# Mutating an antibody Fv against 6-pyruvoyl tetrahydrobiopterin synthase

The target is 6-pyruvoyl tetrahydrobiopterin synthase from Astigmata: MSTIKPLIYLTRIEKFSSAHRLFNQHYNDERKNVDTFGKCTNIHGHNYTLEVTIKGPVNERTGMVMNIVDLKKIIEDNVLNLLDHKYIDKDVEYFFDNGQSPVISTSENICIFIWQQIVKHLPNTVKLHCIKLHETDKNKVKYYGESV

The starting Fv, with heavy (H:) and light (L:) chains each numbered sequentially: VH: QVQLQQSDAELVKPGASVKISCKASGYTFTEYALHWAKQKPEQGLEWIGYIDPEKDKTKYNEKFKGKATLTADKSSSTAYMQLNSLTSEDSAVYFCKRAGNAHWGQGTTLTVSS VL: DIQMTQSPASLSVSVGETVTITCRASENILYQLAWYQQKQGKSPQLLVYAASGLADGVPSRFSGSGSGTQYSLKINSLQSEDFGSYYCQHSYNTKRTFGGGTRLEIK

Computed backbone of the complex, before any changes:
Amino acid sequence: MSTIKPLIYLTRIEKFSSAHRLFNQHYNDERKNVDTFGKCTNIHGHNYTLEVTIKGPVNERTGMVMNIVDLKKIIEDNVLNLLDHKYIDKDVEYFFDNGQSPVISTSENICIFIWQQIVKHLPNTVKLHCIKLHETDKNKVKYYGESV
Amino acid sequence: QVQLQQSDAELVKPGASVKISCKASGYTFTEYALHWAKQKPEQGLEWIGYIDPEKDKTKYNEKFKGKATLTADKSSSTAYMQLNSLTSEDSAVYFCKRAGNAHWGQGTTLTVSS
Amino acid sequence: DIQMTQSPASLSVSVGETVTITCRASENILYQLAWYQQKQGKSPQLLVYAASGLADGVPSRFSGSGSGTQYSLKINSLQSEDFGSYYCQHSYNTKRTFGGGTRLEIK
Repeated sequence: MSTIKPLIYLTRIEKFSSAHRLFNQHYNDERKNVDTFGKCTNIHGHNYTLEVTIKGPVNERTGMVMNIVDLKKIIEDNVLNLLDHKYIDKDVEYFFDNGQSPVISTSENICIFIWQQIVKHLPNTVKLHCIKLHETDKNKVKYYGESV
Repeated sequence: QVQLQQSDAELVKPGASVKISCKASGYTFTEYALHWAKQKPEQGLEWIGYIDPEKDKTKYNEKFKGKATLTADKSSSTAYMQLNSLTSEDSAVYFCKRAGNAHWGQGTTLTVSS
Repeated sequence: DIQMTQSPASLSVSVGETVTITCRASENILYQLAWYQQKQGKSPQLLVYAASGLADGVPSRFSGSGSGTQYSLKINSLQSEDFGSYYCQHSYNTKRTFGGGTRLEIK
């Protein structure tokens, strides 16, 4: 049997729409929020584009890295159903608590949240490689699951 | 200035229920979640849960489901925690706390004694 | 559930010394950690949010640091009013767990 298998990257793209605002509840002075976040302290919405990239070897029996229907379902159940048509800061528990440590609904933190939701449900035959989140046509964030 | 004023200490018998209040002032009550915690001297702090007063949405630590019930009254800016089926293990100081950089309440001592 | 292991459980030090208290989480909590101070007979007070953000009114001798599963609270040049108990708490993934606490006694 060959010991060399090509490593394939597979990307699934989904779209969702959410409302949010940027607000740090640890600021005692309301002016600090406005100075930091400007107009984003008001509730507003984005049409997000989400790219989920997994990697793994091609399964010799199926010819696939992963069944794309299964990947679609993981994203729908664990990401889209939580975020689409939601006010993130009140409807999504990860962002709601306005808690002791701020999880502000920036594109960066939404991207990290999406990683956490997906990585828990992938089969052990593939690895989550990257979450790319487009907030607008010009504003994008990527997360590779890495820490500094 | 943010203040959370809790109800007075309670002495109750096993099996009873008690309702502890937390009256908020100095901020918009519906904009922040209100958390509750339990403190026994030898066991430190335990998180009980929170309530979002705007939506009446609650979240509980699994340990306290069935024991604690969190409610809020928007018109009086007051949160409540009811503790049911009291035992000596429920004897503790209970705190309310606003989310973010808010103050904690002063604490309410509950003593369950036969 | 995410477990928080706080150390040391108690510490006896002199005024002017530097103290470090640590918390270890059983999994990555992505900087979602707060530090509280509780003086005897009083309510807890927030010192640090988001692992390193200093709460308003907290002296600059306090600092928080860390990442992943390991976080620290440092007190430079300890003052007599710093005596009391210290707690970490994570807020990761809508759950909350306090560390076991550190009793800081001034020698």

Every structure here is predicted, and every binding outcome is inferred from those models rather than measured.

## Variant 1

L:Q32→E replaces a glutamine that hydrogen-bonds to target Y94 and rests against V103, while L:A50→L enlarges a residue whose backbone bonds to target S101. The takeaway: predicted binding deteriorates sharply. No reliable pose emerges, so a buried charge or crowding near S101 is only a guess.

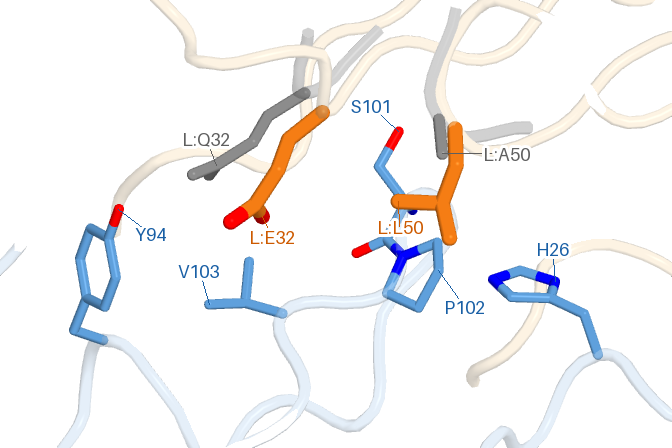
L:Q32→E and L:A50→L overlaid on the earlier pose near target Y94, S101 and V103, with old side chains gray, new ones orange and target residues blue. Here and below, any dashes link polar atoms that lie close in one sampled model; the text follows the consensus of the predictions, so the two can differ.

## Variant 2

L:Q32→Y puts a ring in place of the same glutamine, and L:S91→A trims a serine grazing target S101. Flag this pair as probably looser than the baseline in the prediction. The pose is uncertain. Both losses so far remove the amide that bonds to Y94, though neither isolates it.

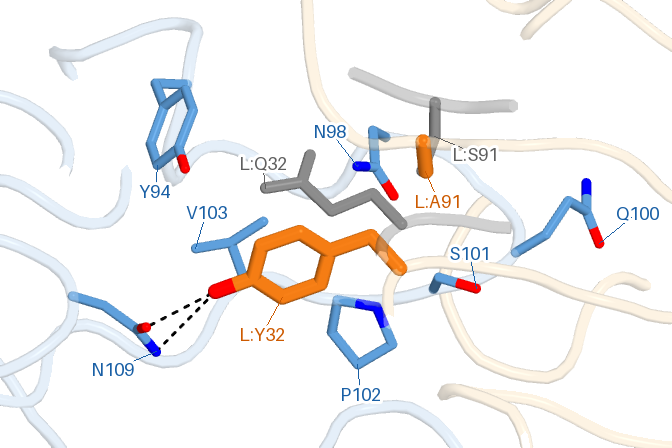
L:Q32→Y and L:S91→A with target Y94, S101 and V103.

## Variant 3

H:K59→N removes a salt bridge to target E93, L:T94→I changes a threonine lying against that glutamate, and L:Q89→Y enlarges a residue brushing target Q100. It seems from the model that this variant binds far less strongly. It has no dependable pose, but leaving E93 with less polar company is a plausible cost.

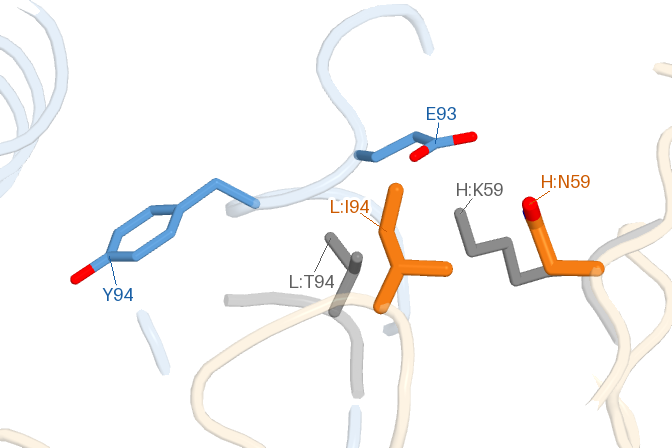
L:T94→I and H:K59→N overlaid on the earlier pose beside target E93 and Y94.

## Variant 4

H:G100→R, H:N101→Y and L:N93→I come together. H:N101 hydrogen-bonds to target N28 and the H26 backbone; the other two only skim the target. Here, predicted binding deteriorates. The complex is poorly defined, perhaps because CDR-H3 cannot accommodate both bulky side chains.

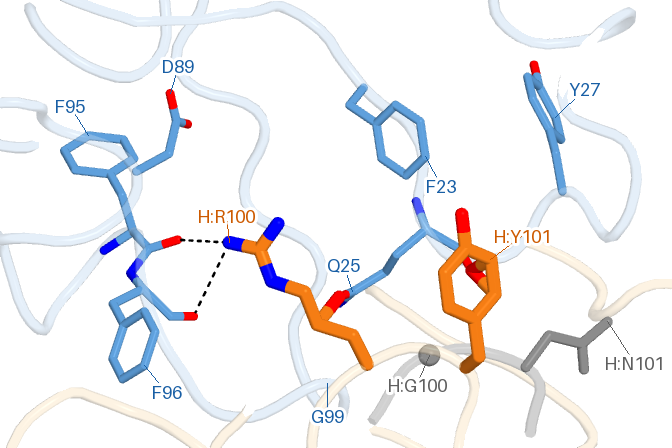
H:G100→R and H:N101→Y with target Q25, Y27, F96 and G99.

## Variant 5

H:Y32→V removes a ring resting on target Q25, and H:A99→H enlarges an alanine just reaching target Q25 and G99. Flag this one as much looser by prediction. Lost packing or crowding could be responsible, but there is no trustworthy pose to check. The starting design remains the baseline.

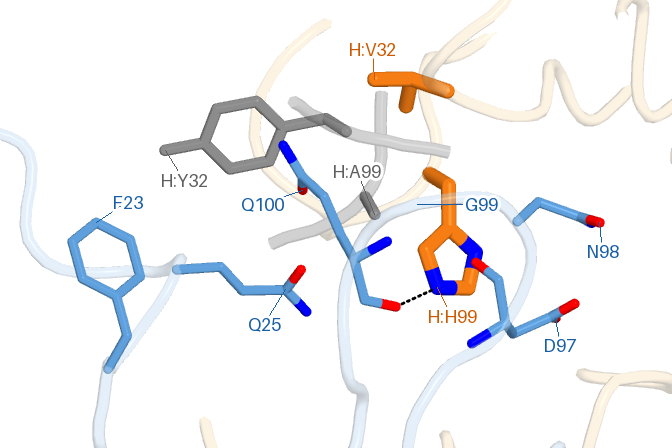
H:A99→H and H:Y32→V near target Q25, D97 and G99.

## Variant 6

H:D52→R reverses a charge that pairs with target K90, at a position lying against F96. L:A55→Q lengthens a residue with no consistent contact. This variant appears to bind more strongly in the model and becomes the baseline.

H:R52 keeps the F96 contact and hydrogen-bonds to the K90 backbone, while L:Q55 bonds to target H26. The longer side chains may gain enough through reach to offset the lost salt bridges, including H:K55 to target D91. Neither mutation can take sole credit.

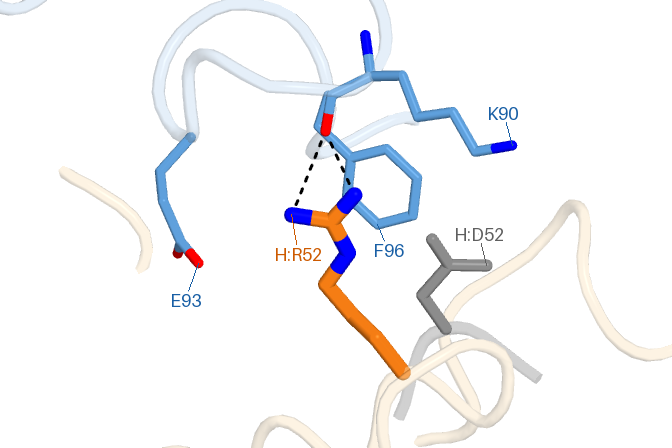
H:D52→R with target K90, E93 and F96.

## Variant 7

H:A99→T, L:S91→Q and L:R96→G change residues that now only graze the target's D97–S101 loop. The takeaway: predicted binding improves, and all three carry forward.

The pose shifts. H:T99 hydrogen-bonds to target D97 and contacts P102, while L:Q91 lies against G99 and S101 and bonds through its backbone to N98. Elsewhere, H:H35 bonds to D97, H:W47 meets target Q100, and H:G100 pairs backbones with Q100, although some light-chain contacts with S101–V103 disappear. Removing the arginine may let the loop settle between the chains.

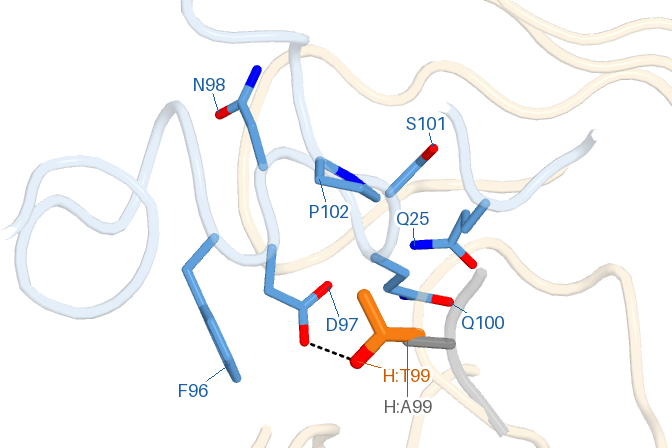
H:A99→T with target D97, Q100 and P102.

## Variant 8

H:Y50→W enlarges a ring skimming target E93 and D97. H:K59→H and L:T94→D replace side chains that hold E93 by a salt bridge and a hydrogen bond, respectively. Flag these as far looser than the baseline in the prediction.

H:H59 finds no stable partner, H:W50 merely brushes target G99, and L:N93 loses its backbone bond to G99. L:D94 sits close to E93, so repulsion probably replaces attraction there.

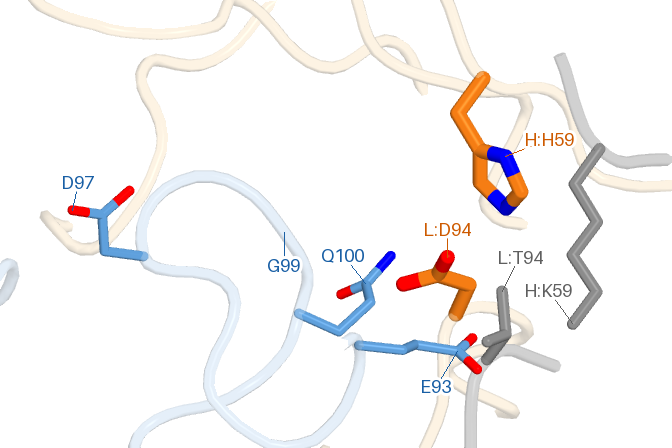
L:T94→D and H:K59→H with target E93, D97 and Q100.

## Variant 9

L:Y49→F removes a hydroxyl bonded to target N24, and L:Q89→L removes an amide bonded to target Q100. It seems from the model that this variant binds much less strongly.

L:F49 still leans on target H26 and L:L89 on Q100, but neither side chain can hydrogen-bond. The bonds from H:H35 to D97 and H:G100 to Q100 also vanish. Packing alone apparently cannot replace this polar network.

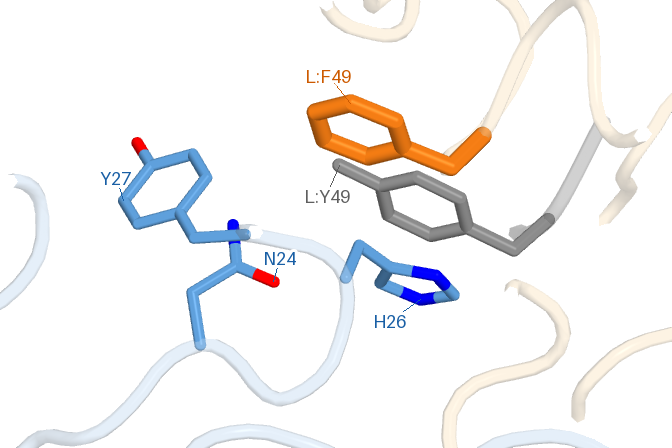
L:Y49→F with target N24, H26 and Y27.

## Variant 10

H:R52→D reverts the arginine contacting target K90 and F96. L:L30→I reshapes a contact with target Q116, and L:Q32→N shortens a side chain bonded to target Y94 and N98. The upshot is that predicted binding deteriorates badly. Shorter polar side chains may miss their partners, but the pose is too uncertain to tell.

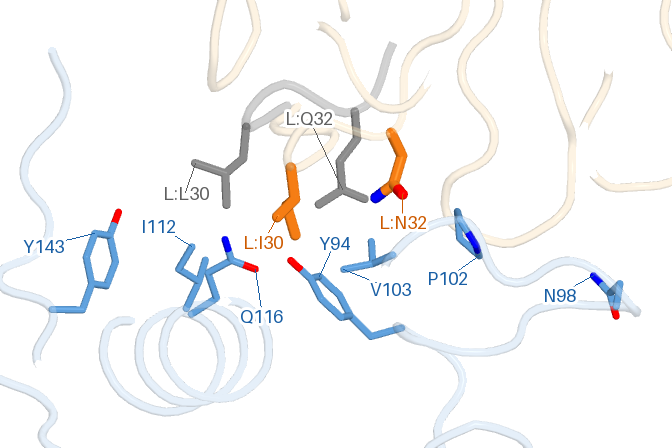
L:Q32→N and L:L30→I with target Y94, N98 and Q116.

## Variant 11

H:A33→F adds bulk against target F96, L:Y49→T removes the ring serving target N24 and H26, and L:N93→L changes a residue pairing backbones with target G99. Flag this set as likely much looser by prediction. No convincing pose forms; crowding at F96 and lost packing at H26 are both candidates.

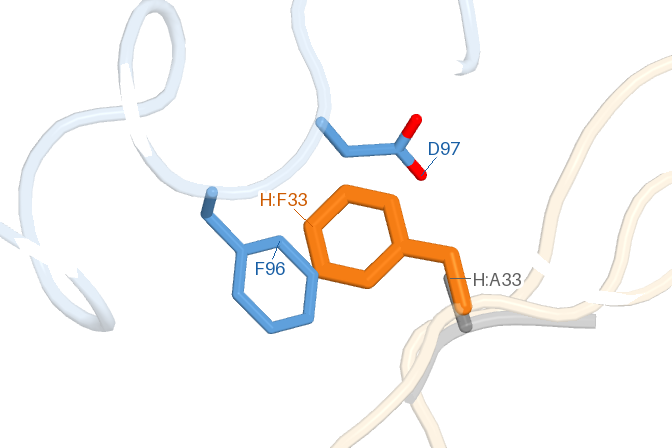
H:A33→F overlaid on the earlier pose beside target F96 and D97.

## Variant 12

H:Y50→N shrinks the ring skimming target E93 and D97, and H:N101→L replaces an amide now bonded to target Q100. This variant appears to bind more strongly in the model and becomes the baseline.

H:L101 nestles against target H26, Q100 and S101, while H:N50 hardly reaches D97. H:T99 gains contact with S101 and the H:G100 backbone bonds to target Q25, though L:Q55 loses its bond to the H26 backbone. Leucine's fit may outweigh the lost bonds, but the smaller H:N50 could also contribute.

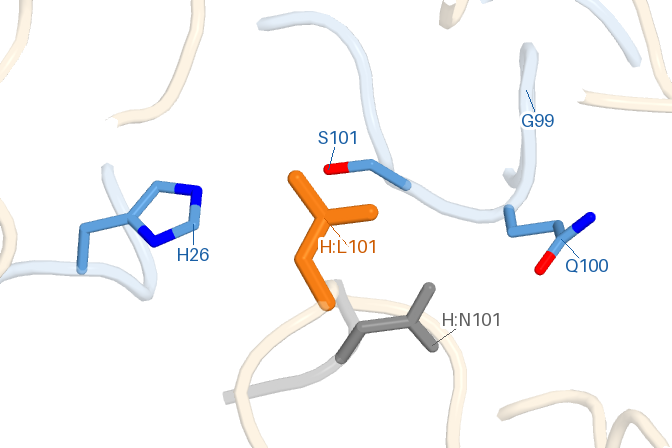
H:N101→L with target H26, Q100 and S101.

## Variant 13

H:K55→R changes a lysine with no lasting contact, and L:T94→H enlarges a threonine now only brushing target D97, G99 and Q100. The takeaway: predicted binding deteriorates sharply.

H:R55 stays unengaged, while L:H94 meets target E93 and bonds through its backbone to N98. Despite gains elsewhere, H:W47 loses target Q100, H:T99 loses S101 and H:G100 loses its bond to Q25. Those central contacts seem to matter more than the new ones.

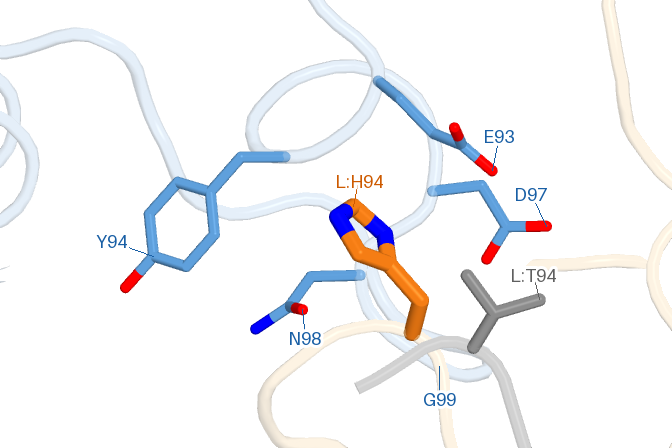
L:T94→H with target E93, D97 and N98.

## Variant 14

H:K55→R and L:T94→H are made on the same baseline again, now with H:Y32→F at a tyrosine grazing target F96. Flag this as probably looser in the prediction, so the baseline stands.

L:H94 behaves as before, H:F32 rests on target Q25, and H:R55 forms a salt bridge with target D91. The phenylalanine appears to soften the loss. Still, H:T99 stops packing against D97 and H:G100 loses its bonds to Q25 and Q100, again suggesting a disturbed CDR-H3.

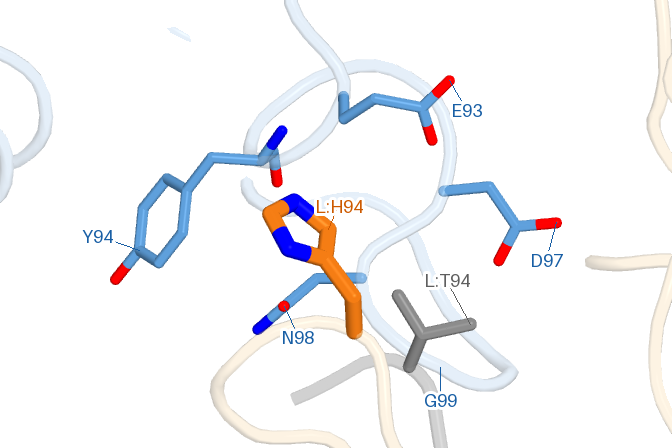
L:T94→H with target E93, Y94, N98 and G99.

## What this target wants

The best design is variant 12, predicted to bind far better than the start, with a confidently modelled interface. It carries H:Y50→N, H:D52→R, H:A99→T, H:N101→L, L:A55→Q, L:S91→Q and L:R96→G.

Its sequence: VH: QVQLQQSDAELVKPGASVKISCKASGYTFTEYALHWAKQKPEQGLEWIGNIRPEKDKTKYNEKFKGKATLTADKSSSTAYMQLNSLTSEDSAVYFCKRTGLAHWGQGTTLTVSS VL: DIQMTQSPASLSVSVGETVTITCRASENILYQLAWYQQKQGKSPQLLVYAASGLQDGVPSRFSGSGSGTQYSLKINSLQSEDFGSYYCQHQYNTKGTFGGGTRLEIK

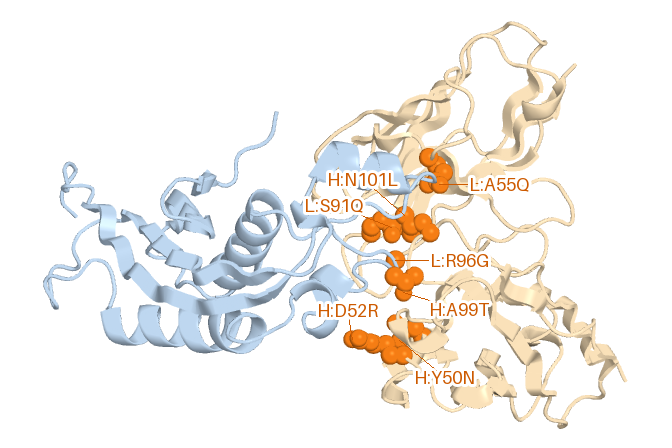
The whole final complex, with the target pale blue, the binder pale orange and side chains that differ from the start as orange spheres.

The predictions favor a close grip on the target's D97–P102 loop. H:H35 and the small, polar H:T99 hydrogen-bond to D97. Target Q100 takes polar partners in H:K97 and L:Q89, with hydrophobic support from H:W47 and H:L101. Backbone bonds from H:G100, L:Q91, L:N93 and L:K95 complete the hold.

On one flank, the models favor complementary charge: H:R52, H:K57 and H:K59 around target E93, and H:E54 opposite target K90. On the other, they favor side chains that both pack and hydrogen-bond, with L:Y49 and L:Q55 at target H26, the tyrosine hydroxyl at N24, and L:D56 reaching N28 and K32.

Because the mutations come in groups, the cautions are tentative. The predictions argue against an acid beside target E93, stripping the polar groups from L:Y49 and L:Q89, replacing L:Q32, and putting rings at H:A33, H:T99 or L:T94. They favor keeping CDR-H3 seated on the target over adding contacts at the edge.